# Shaping a minibinder for a bacterial microcompartment protein

Our target is a bacterial microcompartment domain-containing protein from Eubacteriaceae.

Here is its sequence: MKVKYQFISNPDSNTVRLVQGRMRPAERKRMEEGQMPDFGAFLLIQGTIPEMIQAADISVKASDVVSFELVGNCPQSFITIVIAGKIRSVQTALKAVLAARDNRTDDILGSFA

And here is our starting minibinder: SLSDEIRRKLDDLVDENPAVALIELADLIDDDDLFQAIVNFYGNGGDDPAIAQALRERAVNGAVEYLAKRLA

However plausible they look, all the structures and binding effects here are computed, not measured.

## Trial 1: F35L

Let's begin in the binder's third helix, where F35 rests against target residues F7, Q91 and L94. For binding to the target, F35L is predicted to be very harmful. No reliable bound arrangement emerges, suggesting that leucine cannot stand in for the broad aromatic ring.

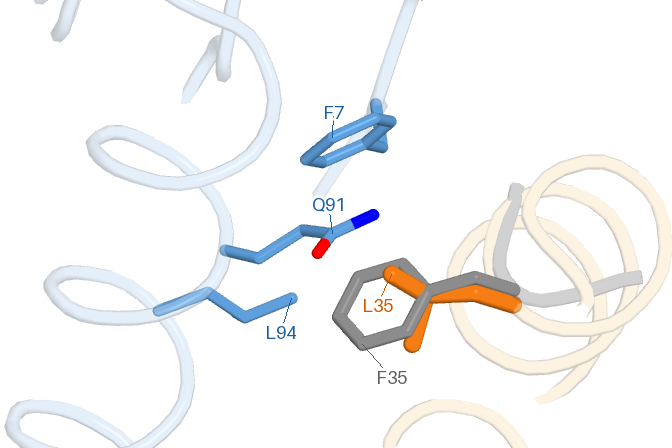
F35L, with the old side chain in gray, the new one in orange, and target F7, Q91 and L94 in blue. Here and below, any dashes link polar atoms that lie close in one sampled model; some don't hold up in repeat predictions, and the text doesn't count them.

## Trial 2: A19E

In the binder's second helix, A19 touches target F112. With A19E, the binder is predicted to bind better, so we carry it forward. Glutamate hydrogen-bonds to target Y5 and forms a salt bridge with R101, which probably explains the gain. The binder also shifts, bringing its K9 and L10 against target F112.

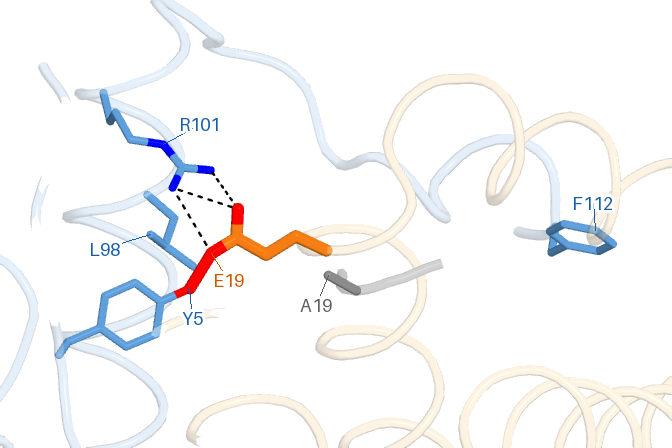
A19E with target Y5, L98, R101 and F112.

## Trial 3: I23M

One turn along, binder I23 only grazes target Y5, K95 and L98. The computed verdict on I23M: destabilizing for binding. Methionine settles against target Y5, L94 and L98, so the contacts alone don't explain the setback.

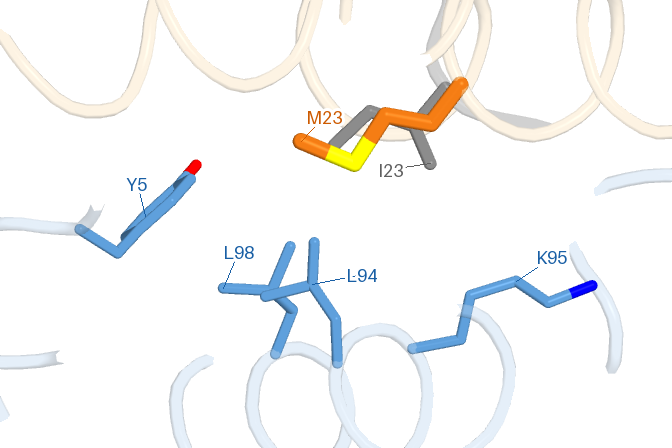
I23M beside target Y5, L94, K95 and L98.

## Trial 4: G43W

Now consider G43, in the binder's third helix, whose backbone hydrogen-bonds to that of target Y5. For predicted binding, G43W is severely damaging. The complex becomes uncertain, perhaps because tryptophan is too bulky where the two backbones meet.

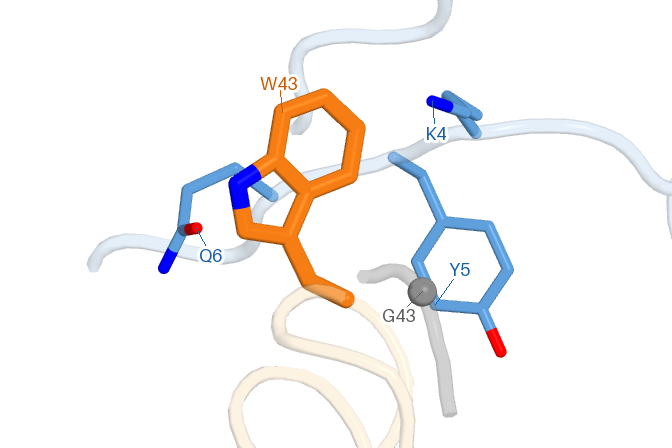
G43W near target K4, Y5 and Q6.

## Trial 5: G43E

What about glutamate at that same backbone contact with target Y5? With G43E, the binder ends up with far worse predicted binding, and again has no trustworthy placement. Two very different side chains fare alike, so this spot seems to need glycine's tiny size.

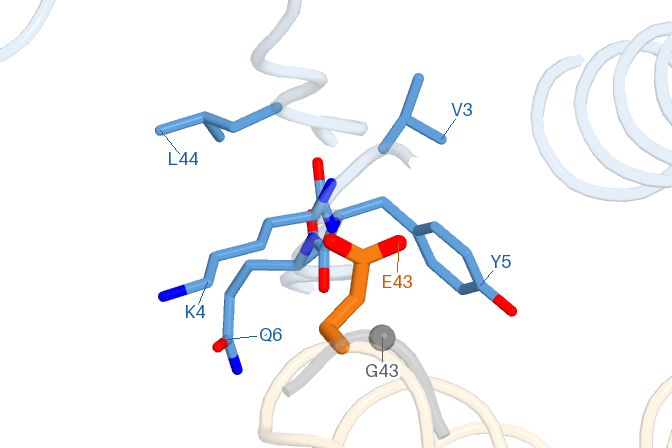
G43E overlaid on the earlier design's pose, with target V3, K4, Y5, Q6 and L44.

## Trial 6: F35Y

We return to binder F35 and its target partners F7, Q91 and L94. The change is F35Y, and the predicted verdict is neutral, so phenylalanine stays. Tyrosine still meets target F7 and Q91. Elsewhere, the binder trades polar bonds to target K95 and Q91 for contacts with I108. Keeping the ring may be what matters.

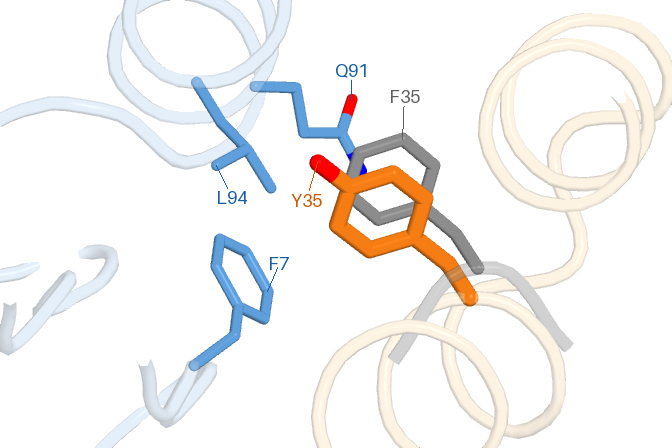
F35Y among target F7, Q91 and L94.

## Trial 7: I6W/F35E/N40F

Here we make three replacements together. Binder I6, in the first helix, brushes target F112; F35 covers target F7, Q91 and L94; and N40 hydrogen-bonds to target Q6 and the F7 backbone. For modelled binding, I6W/F35E/N40F is very harmful. No dependable complex appears. Burying a charge at 35 is one plausible cause, but we cannot separate the three.

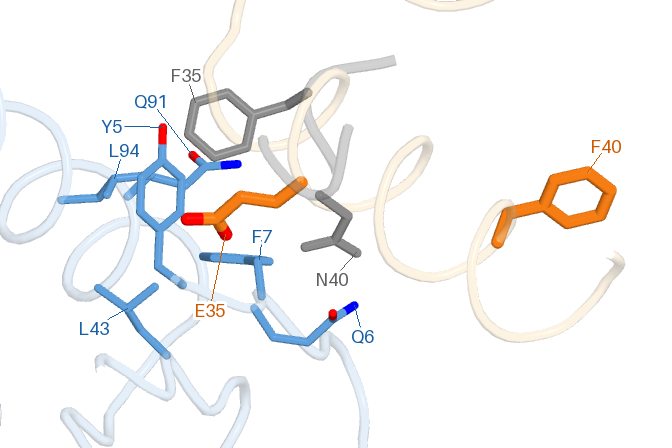
N40F and F35E overlaid on the earlier design's pose, near target Q6, F7, Q91 and L94.

## Trial 8: V39I

V39, on the binder's third helix, sits against target Y5, F7 and L94. As for V39I, the binder is expected to bind worse. Isoleucine keeps those neighbours, but binder Q36 loses its hydrogen bond to the target's S9 backbone. The extra carbon may wedge the helix outward.

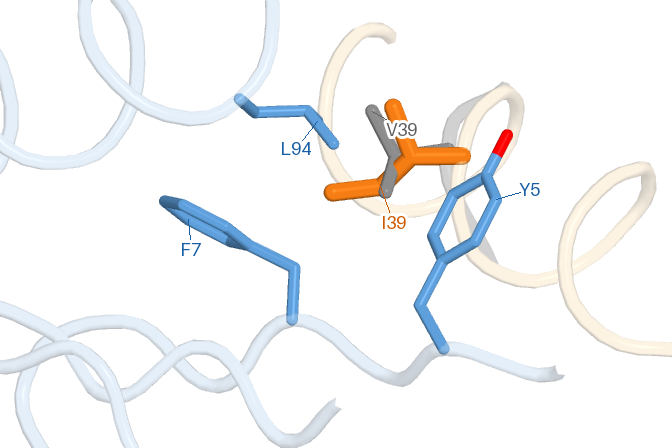
V39I facing target Y5, F7 and L94.

## Trial 9: E24Y

E24, on the binder's second helix, pairs with target K95, touches I108 and L109, and lies near the similarly charged D107. The predicted verdict on E24Y: destabilizing for binding. Tyrosine preserves the packing but cannot form the salt bridge, which may cost more than removing the repulsion saves.

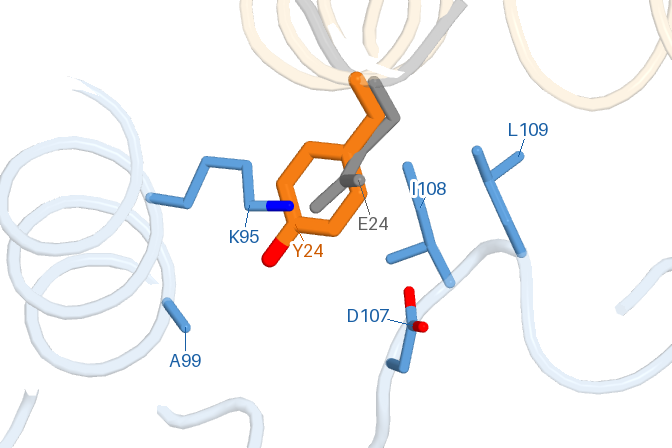
E24Y with target K95, A99, D107, I108 and L109.

## Trial 10: L67V

Over in the binder's fourth helix, L67 leans on target F112. For binding, L67V is predicted to be inconsequential, and we keep leucine. Valine reaches the same ring, so a smaller hydrophobic side chain apparently suffices.

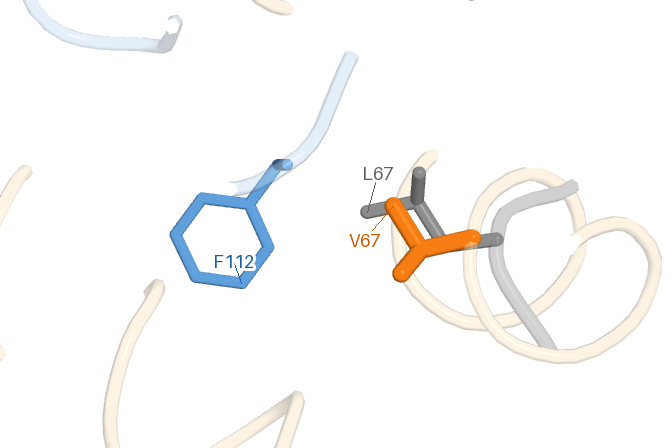
L67V next to target F112.

## Trial 11: V39A

Back to binder V39, lodged against target Y5, F7 and L94. With V39A, predicted binding ends up far better, and this replacement joins A19E in the best design so far. Alanine hardly reaches those three residues. Remember that isoleucine went the other way: I read this as a crowded spot, where less bulk lets the helix sit comfortably.

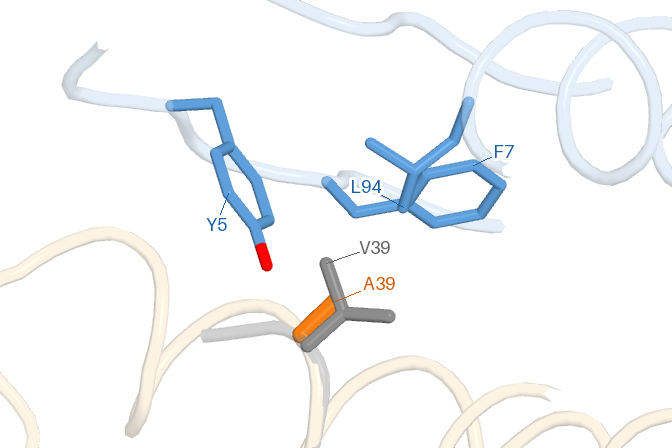
V39A facing target Y5, F7 and L94.

## Trial 12: D30K/F35M/L67F

Binder D30, in a loop, forms a salt bridge with target R88; F35 meets target F7, Q91 and L94; and L67 touches target F112. The computed verdict on D30K/F35M/L67F: strongly destabilizing for binding. Lysine puts a positive charge beside R88, methionine misses L94, and phenylalanine still touches F112. Repulsion and poorer packing could both contribute.

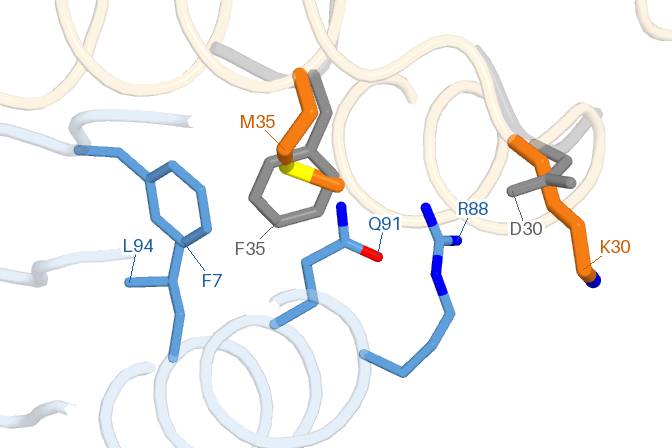
F35M and D30K with target F7, R88, Q91 and L94.

## Trial 13: E19W/F35L/A39L

Binder E19 engages target Y5, L98 and R101, while F35 packs against, and A39 skims, the patch around target F7 and L94. For predicted binding, E19W/F35L/A39L is highly detrimental. The binder finds no convincing position. F35L did that alone earlier, so we learn little about its companions.

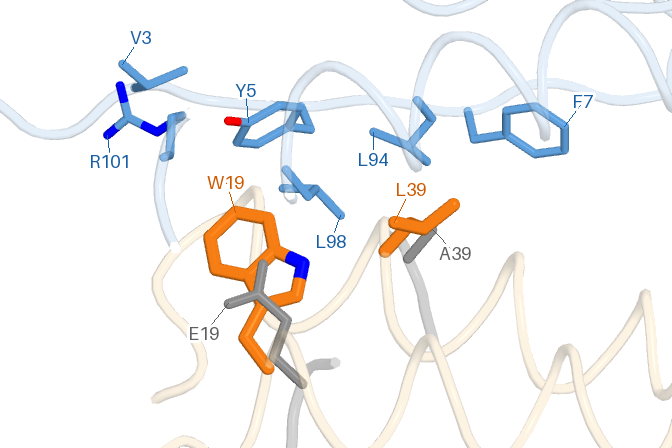
E19W and A39L near target Y5, F7, L94, L98 and R101.

## Trial 14: L25Q/D30G/D32I

These positions span the turn between the binder's second and third helices. L25 grazes target L109, D30 pairs with target R88, and D32 hydrogen-bonds to target Q91. With L25Q/D30G/D32I, the binder is expected to bind better, and we keep all three.

Glutamine remains marginal, glycine makes no lasting contact, and isoleucine rests on target I87. Elsewhere, binder L13 and V20 gain packing against target L109 and L98, while binder E24 loses its salt bridge. Hydrophobic gains may outweigh the lost polar bonds, though no single replacement can take the credit.

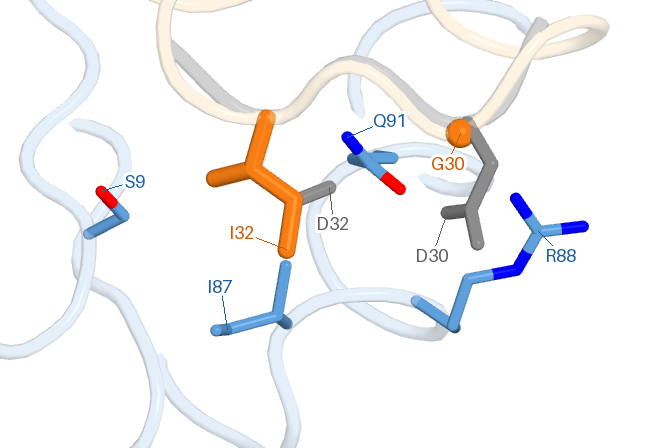
D32I and D30G with target S9, I87, R88 and Q91.

## Trial 15: K9Y/F35M/A39Y

Binder K9 lies against target F112, F35 against target F7, Q91 and L94, and A39 now against target Y5. The predicted verdict on K9Y/F35M/A39Y: strongly destabilizing for binding. Y9 has no steady partner, M35 misses target L94, and Y39 spreads across target Y5, F7, Q91 and L94, hydrogen-bonding to Q91. The binder shifts, possibly from crowding at 39, although any of the three could be responsible.

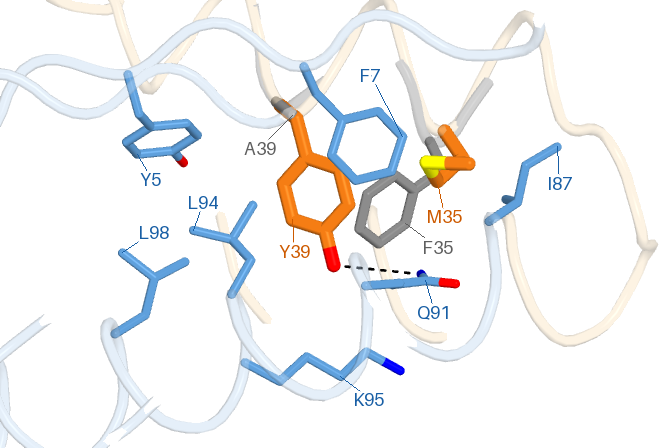
A39Y and F35M near target Y5, F7, Q91 and L94.

## Trial 16: L10F/L13E/I32F

On the binder's first helix, L10 touches target F112 and L13 touches target I108 and L109; farther along, I32 meets target I87. For computed binding, L10F/L13E/I32F is very harmful. F32 reaches target I87, R88 and Q91, but F10 and E13 lose their partners, as does binder K9. Loosening the first helix's hydrophobic grip is a likely explanation.

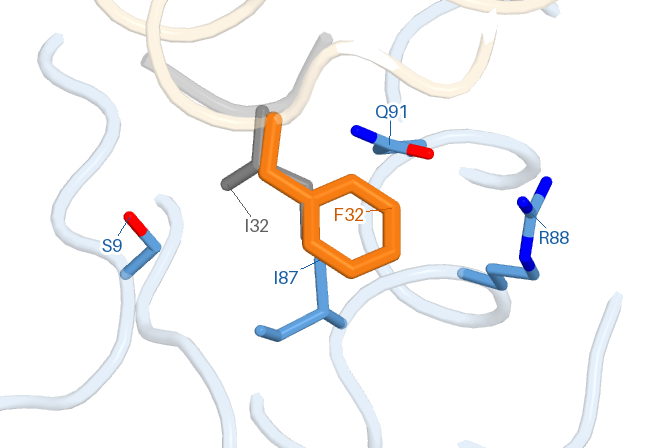
I32F beside target S9, I87, R88 and Q91.

## Trial 17: A21V

A21, on the binder's second helix, scarcely reaches target I108. As for A21V, predicted binding ends up worse. Valine does pack against I108, but binder L13, V20 and E24 lose packing with target L109, L98 and D107, respectively. The added bulk may disturb its neighbours' fit.

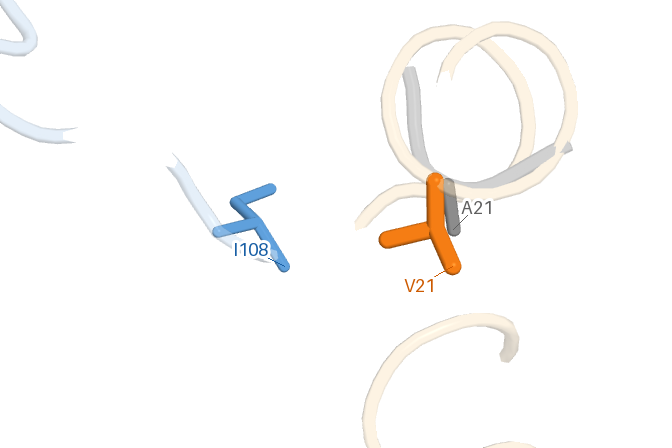
A21V next to target I108.

## What this target wants

Our best design overall carries A19E/L25Q/D30G/D32I/V39A. It is predicted to bind far better than the start, through a confidently modelled interface.

Here is its sequence: SLSDEIRRKLDDLVDENPEVALIEQADLIGDIDLFQAIANFYGNGGDDPAIAQALRERAVNGAVEYLAKRLA

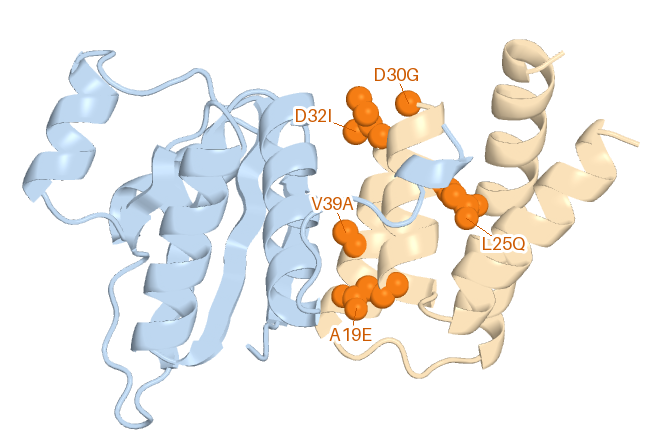
The final complex, with the target pale blue, the binder pale orange, and side chains that differ from the start as orange spheres.

So what should you take away? Along the binder's third helix, the predictions favor an aromatic ring at 35, a small alanine at 39, and glycine at 43, where the backbones meet. Binder Q36, N40 and N44 add hydrogen bonds to the target's strand.

They also favor glutamate at binder position 19, facing target Y5 and R101, and hydrophobic side chains at 10, 13, 20 and 67 for the target surface formed by L98, I108, L109 and F112. Isoleucine at binder position 32 is favored in the company of Q25 and G30.

The predictions argue against losing the ring at 35, adding bulk at 21, 39 or 43, and placing methionine at 23 or tyrosine at 24. On this target, touching more surface does not reliably improve predicted binding, and a smaller side chain can be the better fit.